User: The target is a beta-lactamase hydrolase-like protein phosphatase-like domain-containing protein from Cyanophyceae.

Target sequence: MASIKKINQDYAGADQPNATDFQKLVEQGYQSVINLRSAGENGFLENEADLVAEVGLEYRHLPLNSGIAEDREIEAILAEVKKLPKPIVFHCGAGARGGALALIALAIEEHLSHAEIIQKAEELGINSEQPHLKLFLSKYTAPPAASS

Starting minibinder sequence: SGEEEAALDEVIRRLKELYRQALRMSPDEVNARAQEIRELVRELLGAPPGTFEDVFDFFDAHVKVEDPAERERVADELERRARAAFAAWRRRR

Structure prediction before any mutation:
Amino acid sequence: MASIKKINQDYAGADQPNATDFQKLVEQGYQSVINLRSAGENGFLENEADLVAEVGLEYRHLPLNSGIAEDREIEAILAEVKKLPKPIVFHCGAGARGGALALIALAIEEHLSHAEIIQKAEELGINSEQPHLKLFLSKYTAPPAASS
Amino acid sequence: SGEEEAALDEVIRRLKELYRQALRMSPDEVNARAQEIRELVRELLGAPPGTFEDVFDFFDAHVKVEDPAERERVADELERRARAAFAAWRRRR
């Protein structure tokens, strides 16, 4: 059974869901699934798009390479997040990429500072040194707060 | 081959050693050592980037586990995932 890390009402990270897990995500009110796994990864679920469609969830396959982080990959995923109905679950093989991207999405939406992002990662058991999260933080300039 | 098995054993040994020490290391040290292991996958096993993607995702997902018995189970699972990933790559090769 997939392990779900709920970041907030809109975003969650997860390891690899099976067919039963996708049905449970629907029952919990999730609307969209973003699959972050590369097709060549051991354990990649070849029929996942069909399983997700059968239960009525929106689906995107947007691979992230676990050890090689690039801005273009992250930017493409964030562009899709804007188009997808919420709540969204981001999943990978073991949950680290999924947790990282869910936290990135939250950070942008809520204009979190670097310190707030790291604190949230610790609270949720997300590795703040995960390569994609680390790359995001290295280039992320927190938007100016409306009051400062 | 026996050379490939020896190389895989060395990669796994380094990966498990890193995991066992990671709680006592700075994040920068952990990342540097993990990058060295990623290089060894390429150099010793001849495997393309991403072959061990699931393995490093698992490492990253469990790096903060504190219970010693659970950490040993994670180290064993890292080995299992590494062997499975290399076996899968060899079949496609």
């Amino acid at each position: 059974m997939a392990s779900i890390k709920k970041i907030n009402q809109d975003y969650a990270g997860a390891d690899q869901p099976n067919a039963t897990d996708f049905q449970k995500l629907v029952e919990q009110g999730y609307q969209s699934v973003i699959n972050l796994r590369s097709a060549g990864e051991n354990g990649f679920l070849e029929n996942e798009a069909d399983l997700v469609a059968e239960v009525g969830l929106e689906y995107r396959h947007l691979p992230l390479n676990s050890g090689i982080a690039e801005d273009r990959e992250i930017e493409a995923i964030l562009a899709e997040v804007k188009k997808l109905p919420k709540p969204i679950v981001f999943h990978c093989g073991a949950g680290a990429r999924g947790g990282a991207l869910a936290l990135i999405a939250l950070a942008i939406e809520e204009h979190l500072s670097h310190a707030e992002i790291i604190q949230k990662a610790e609270e949720l058991g997300i590795n703040s040194e995960q390569p994609h999260l680390k790359l995001f933080l290295s280039k992320y300039t927190a938007p100016p707060a409306a009051s400062s | 081959s026996g050379e490939e098995e020896a190389a895989l054993d060395e990669v796994i040994r380094r990966l498990k050693e890193l995991y066992r020490q990671a709680l006592r290391m700075s994040p920068d040290e952990v990342n540097a050592r993990a990058q060295e292991i990623r290089e060894l996958v390429r150099e010793l096993l001849g495997a393309p980037p991403g072959t061990f993607e699931d393995v490093f995702d698992f490492f990253d997902a469990h790096v903060k586990v504190e219970d010693p018995a659970e950490r040993e189970r994670v180290a064993d699972e890292l080995e299992r995932r590494a062997r499975a990933a290399f076996a899968a790559w060899r079949r496609r090769r």

Expert: Every structure and effect described here comes from computational prediction, not from measurement.

User: The binder's E53, in helix 3, lies against target E41, N65, S66 and R97, hydrogen-bonding to S66 and forming a salt bridge with R97. Does E53->D make this a weaker binder?

Expert: Yes, it is predicted to be weaker, so the starting sequence remains the working design. Aspartate keeps the salt bridge and the bonds to S66, and adds a hydrogen bond to target S38. However, it stops packing against R97, which suggests that glutamate's extra length matters.

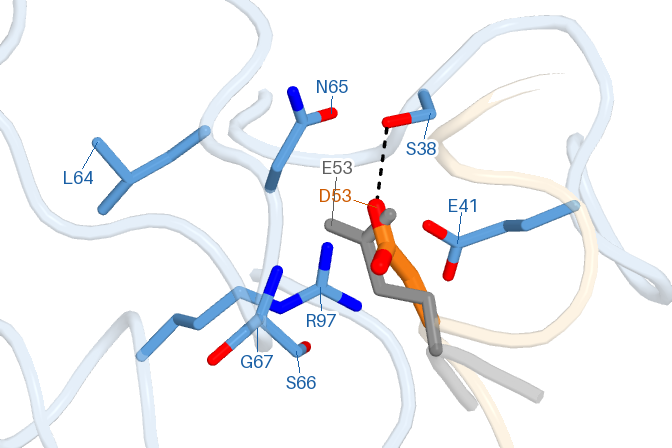
E53->D beside target S38, E41, S66 and R97, with the old side chain gray, the new one orange and target residues blue. Here and below, any dashes link polar atoms that lie close in one sampled model; the discussion ignores those that don't recur across predictions.

User: Binder D57, a turn along the helix, nestles against target C92, A94, A96 and R97. It hydrogen-bonds to the backbone of A94, G95 and R97 and pairs with R97's charge. Does D57->V render the binder less effective?

Expert: Yes, far less effective in the prediction, which finds no reliable binding arrangement. Valine's side chain can neither accept hydrogen bonds nor balance the arginine, so it probably leaves this polar pocket unsatisfied.

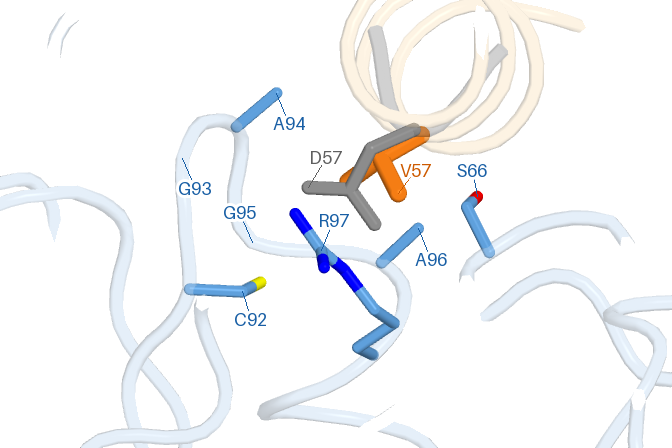
D57->V laid onto the earlier pose, with target C92 through R97.

User: Binder D60, also in helix 3, only grazes target S66, A96, N127, Q130 and P131. Is D60->A a neutral change for binding?

Expert: No, it is predicted to be strongly detrimental. The alanine's backbone hydrogen-bonds to target N127, but binder E53 loses its salt bridge to R97 and binder V63 comes off N127. The aspartate may help position its neighbors despite making so little contact itself.

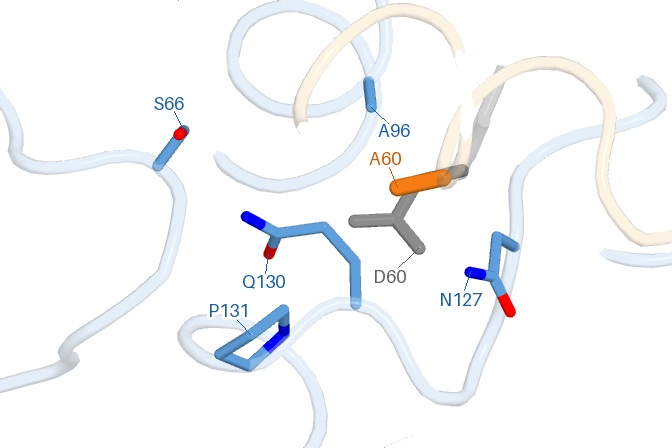
D60->A near target S66, A96, N127, Q130 and P131.

User: Back at binder D57, which grips the target's backbone and R97, does D57->N weaken binding?

Expert: Yes, predicted binding is much weaker, and the binder cannot be placed with confidence. Asparagine is nearly the same size but uncharged, so the pocket seems to need a carboxylate as well as the proper shape.

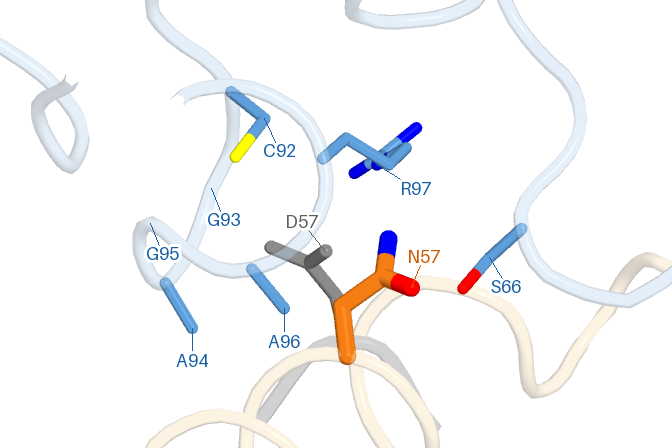
D57->N laid onto the earlier pose, with target C92 through R97.

User: D57->E keeps the negative charge facing that backbone and R97. Does it make the binder less effective?

Expert: Yes, it is expected to be far less effective, with no trustworthy complex emerging. Charge alone is apparently not enough. The extra methylene probably pushes the carboxylate out of register with the backbone hydrogen-bond donors.

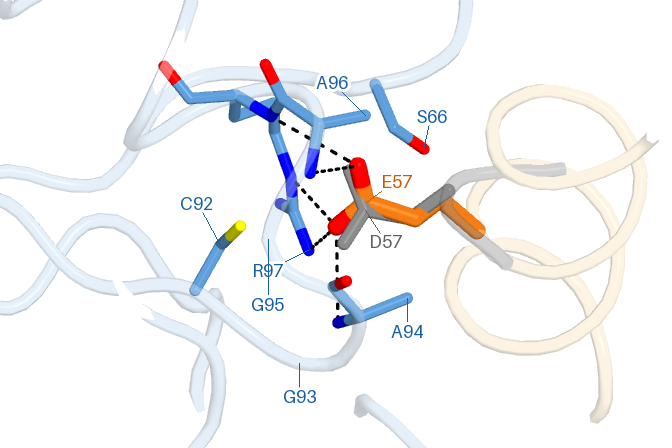
D57->E with target S66 and C92 through R97.

User: Is E53->Q neutral, at the binder position that bonds to target S66 and R97?

Expert: No, it is computed to be very detrimental, and the binding mode becomes uncertain. Glutamine has glutamate's reach but cannot form the salt bridge. Aspartate, which keeps that bridge, costs less, so the charge looks important.

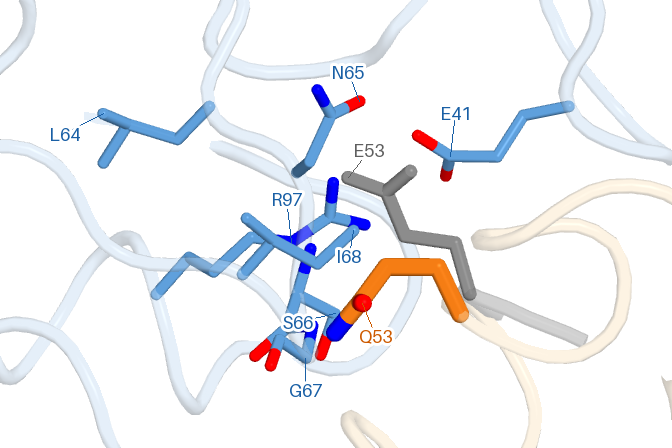
E53->Q laid onto the earlier pose, with target E41, N65, S66 and R97.

User: D57->Y puts an aromatic ring where the binder's aspartate meets target C92, A94, A96 and R97. Is this mutant a weaker binder?

Expert: Yes, much weaker by prediction, again without a dependable pose. Tyrosine is uncharged and probably too bulky for the pocket. Like the other replacements here, it lacks aspartate's combination of short reach and negative charge.

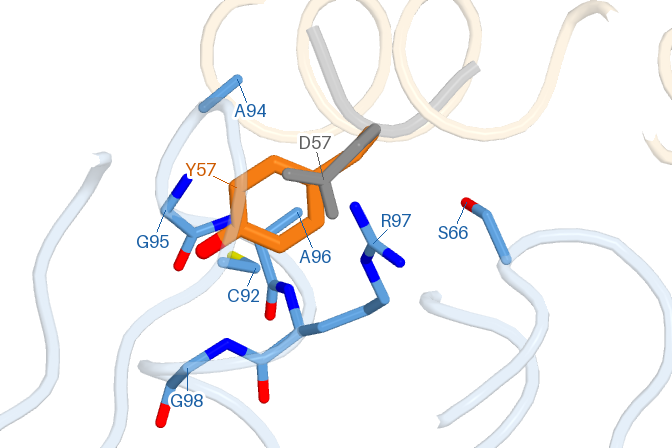
D57->Y laid onto the earlier pose, with target C92, A94, G95, A96 and R97.

User: Binder K64, in the loop after helix 3, just brushes target N127. Does K64->R leave the binder less effective?

Expert: Yes, far less effective as modelled, with no convincing placement on the target. Lysine's faint contact does not explain why so conservative a mutation has so large an effect.

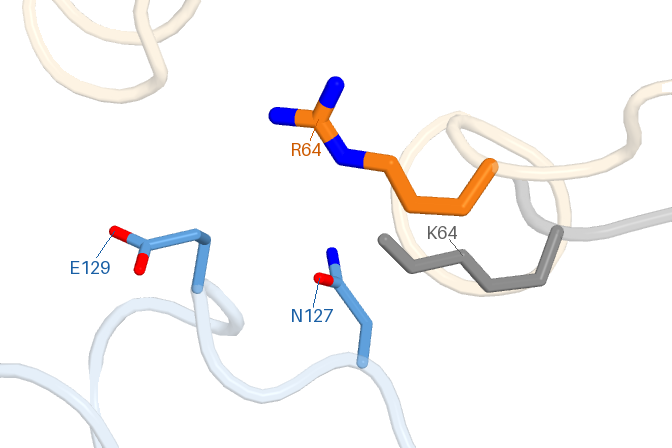
K64->R near target N127 and E129.

User: Is D60->N neutral, given the binder aspartate's light contact with target S66, A96, N127, Q130 and P131?

Expert: No, the prediction is strongly detrimental. Asparagine still skims target A96, N127 and P131, but binder V63 loses its packing on N127, as it does with alanine. Both mutations remove the negative charge, which may be what counts, though the contacts do not show how.

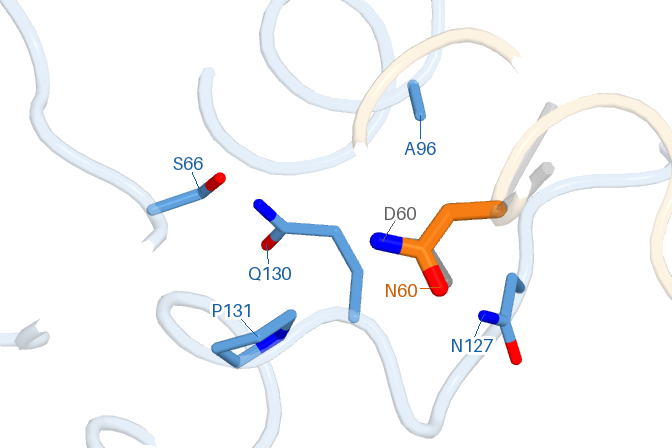
D60->N near target S66, A96, N127, Q130 and P131.

User: Returning to binder K64 and its slight contact with target N127, does K64->I make a weaker binder?

Expert: No, a stronger one is predicted, and this mutant becomes the working design. Isoleucine packs against target G125 and N127, while binder V63 gives up its own contact with N127. A compact, branched hydrophobic side chain may settle on this target loop better than a long, charged lysine or arginine.

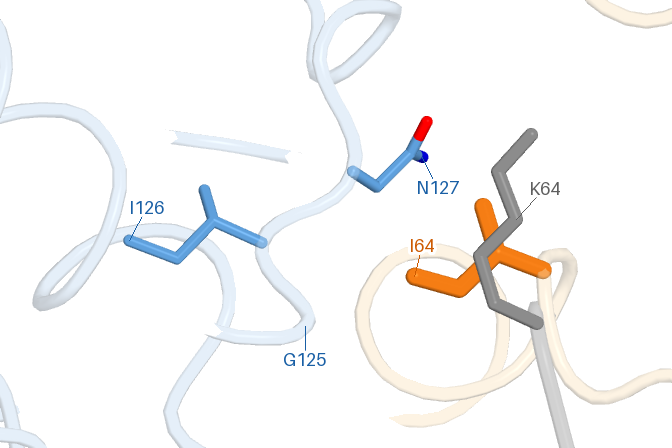
K64->I beside target G125, I126 and N127.

User: Binder G50, at the start of helix 3, makes only glancing contact with target G40 and E41. Does G50->D render the binder less effective?

Expert: No, it is predicted to be more effective, so the working design now carries both K64->I and G50->D. Aspartate rests against target S38 and G40, filling space that glycine leaves empty. Aspartate also tends to stabilize the beginning of a helix, which could contribute.

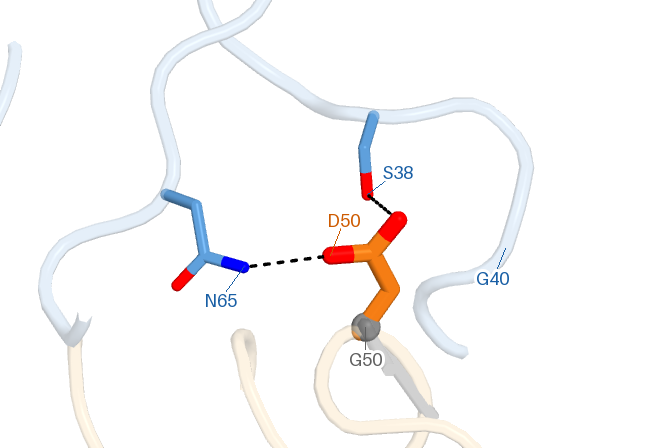
G50->D beside target S38, G40 and N65.

User: In this working design, binder E53 still packs against target E41, N65, S66 and R97, bonding to S66 and R97. Is E53->D neutral in this setting?

Expert: No, it is computed to be strongly detrimental. The binder adopts a different pose, in which D53 forms a salt bridge with target K5. The shorter side chain presumably holds the original site less well, though the contacts do not explain why the penalty is larger this time.

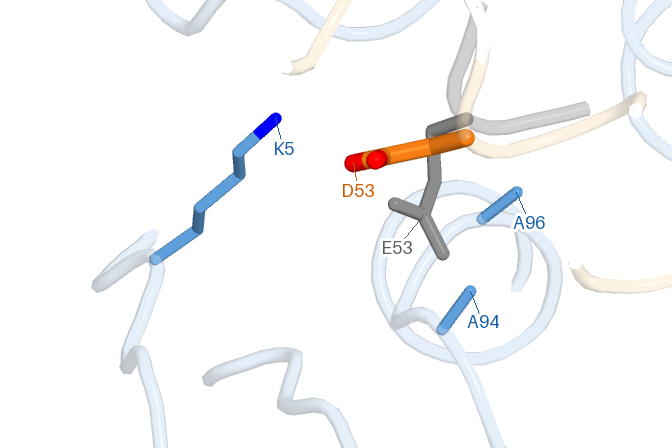
E53->D with the old binder laid onto the new pose, showing target K5, A94 and A96.

User: Binder T51, in helix 3, is at the fringe of target G40, E41 and N42. Does T51->V weaken binding?

Expert: Yes, a large weakening is predicted, and no pose is well supported. Valine has threonine's shape without its hydroxyl, which might help organize the start of the helix. The sparse target contacts offer no explanation themselves.

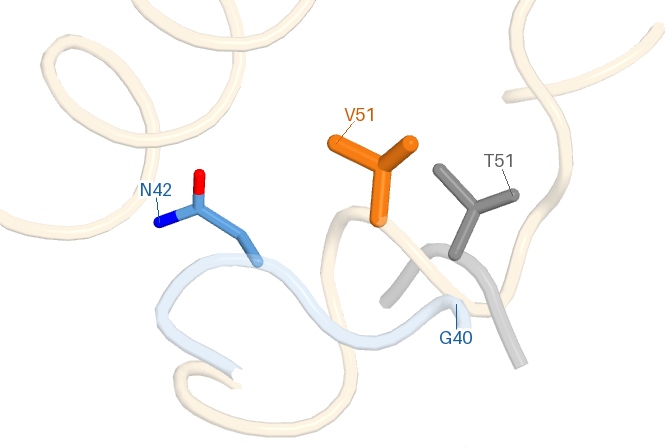
T51->V near target G40 and N42.

User: Binder A84, in helix 4, hardly reaches target N42. Does A84->E make the binder less effective?

Expert: Yes, far less effective according to the prediction. Glutamate makes equally little contact with N42, but binder D57 loses a hydrogen bond that the working design makes to the backbone of target G93. The larger, charged side chain may disturb the seating of helix 3 indirectly.

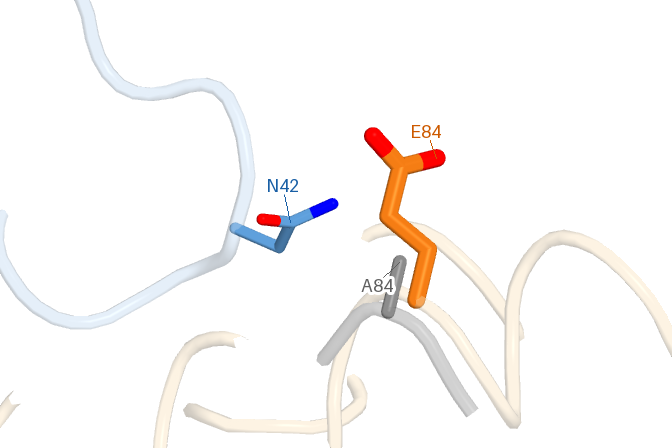
A84->E near target N42.

User: Is E53->V neutral, replacing the binder glutamate that engages target E41, N65, S66 and R97?

Expert: No, it is expected to be highly detrimental. Valine packs only against target E41, and the bonds to S66 and R97 disappear. Binder R38 also loses a hydrogen bond to S66, and binder D50 leaves target S38 and G40, although binder V63 regains N127. Taken together, the mutants here suggest that both length and charge are needed.

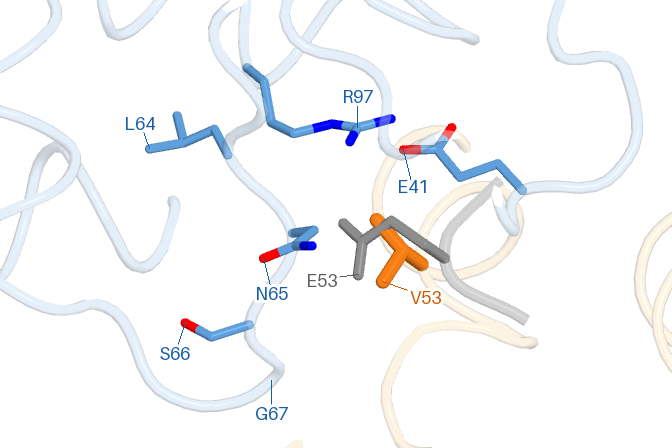
E53->V with target E41, N65, S66 and R97.

User: Binder F58, in helix 3, leans on target A94. Does F58->N make this a weaker binder?

Expert: No, predicted binding is about the same, and the working design keeps F58. Asparagine also packs against A94, so this contact does not appear to require an aromatic ring.

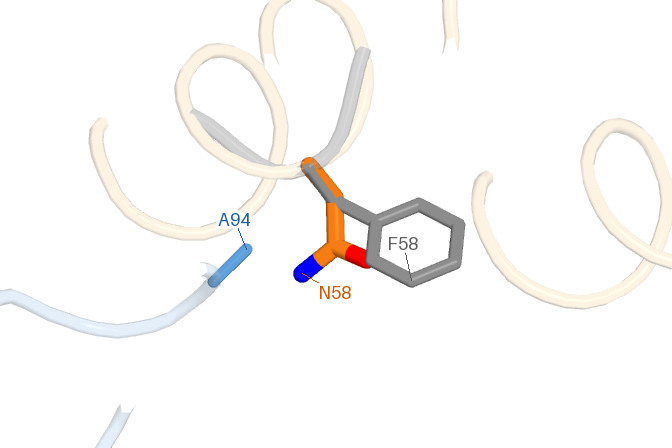
F58->N beside target A94.

User: Binder A61, late in helix 3, sits against target A94 and A96. Does A61->S render the binder less effective?

Expert: Yes, it is modelled as far less effective. The binder shifts to another pose, where the serine hydrogen-bonds to target S66. A hydroxyl probably suits the small nonpolar patch formed by the target's alanines poorly.

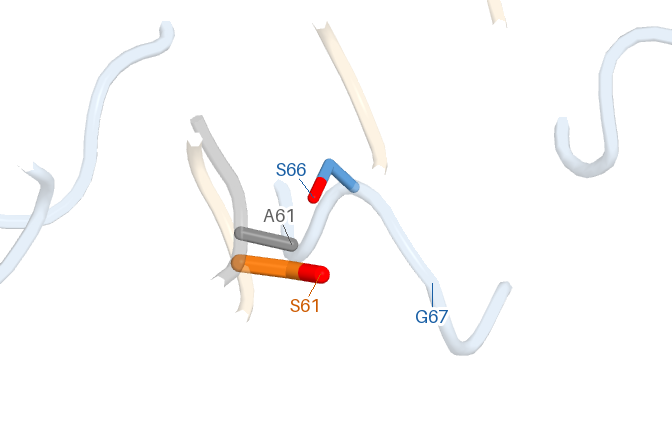
A61->S with the old binder laid onto the new pose, showing target S66 and G67.

User: Is A61->G neutral, removing the binder methyl group that meets target A94 and A96?

Expert: No, it is predicted to be strongly detrimental. The pose changes here too, leaving glycine only faintly in touch with target S66. Glycine gives up the packing and may loosen the helix. With the serine result, this points to a need for a small nonpolar side chain.

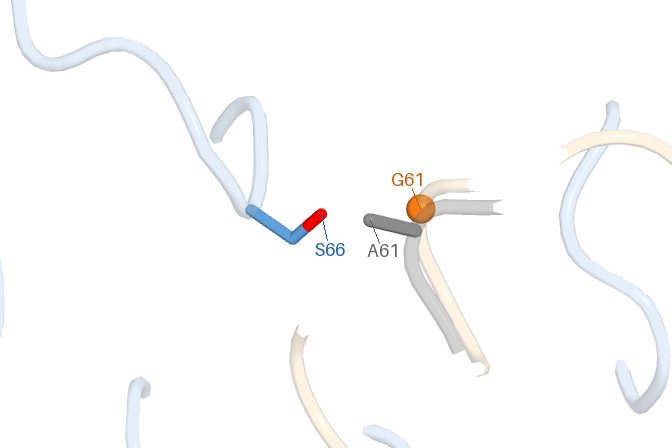
A61->G with the old binder laid onto the new pose, showing target S66.

User: Which design comes out best overall?

Expert: The working design with G50->D and K64->I. It is predicted to bind far better than the starting design, and its interface is modelled with confidence.

Final sequence: SGEEEAALDEVIRRLKELYRQALRMSPDEVNARAQEIRELVRELLGAPPDTFEDVFDFFDAHVIVEDPAERERVADELERRARAAFAAWRRRR

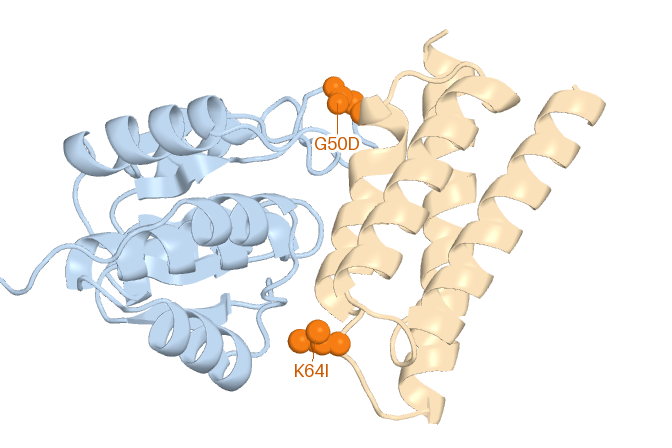
The final complex, with the target pale blue, the binder pale orange and the side chains that differ from the start as orange spheres.

User: What does this target want from a binder?

Expert: The predictions favor an interface carried by acidic residues on the binder's helix 3. Position 57 calls for aspartate, which hydrogen-bonds to the target backbone at G93, A94, G95 and R97 and pairs with R97's charge. Position 53 calls for glutamate, long enough to pack against R97 while bonding to it and to S66. Binder D60 is favored over alanine or asparagine despite its light contact, and binder A61 supplies a small nonpolar fit against target A94 and A96.

At the edges, the predictions reward added packing: binder D50 against target S38 and G40, and binder I64 against target G125 and N127. Binder position 58 accepts either phenylalanine or asparagine. The binder's P27, D28, R38, D54 and R92 also contact the target, but are not mutated here, so their importance is unknown.

The predictions argue against removing the charge at binder positions 53, 57 or 60, swapping aspartate and glutamate at 53 or 57, and placing serine or glycine at 61. They also disfavor T51->V, K64->R and A84->E, so a residue with little target contact is not necessarily free to change.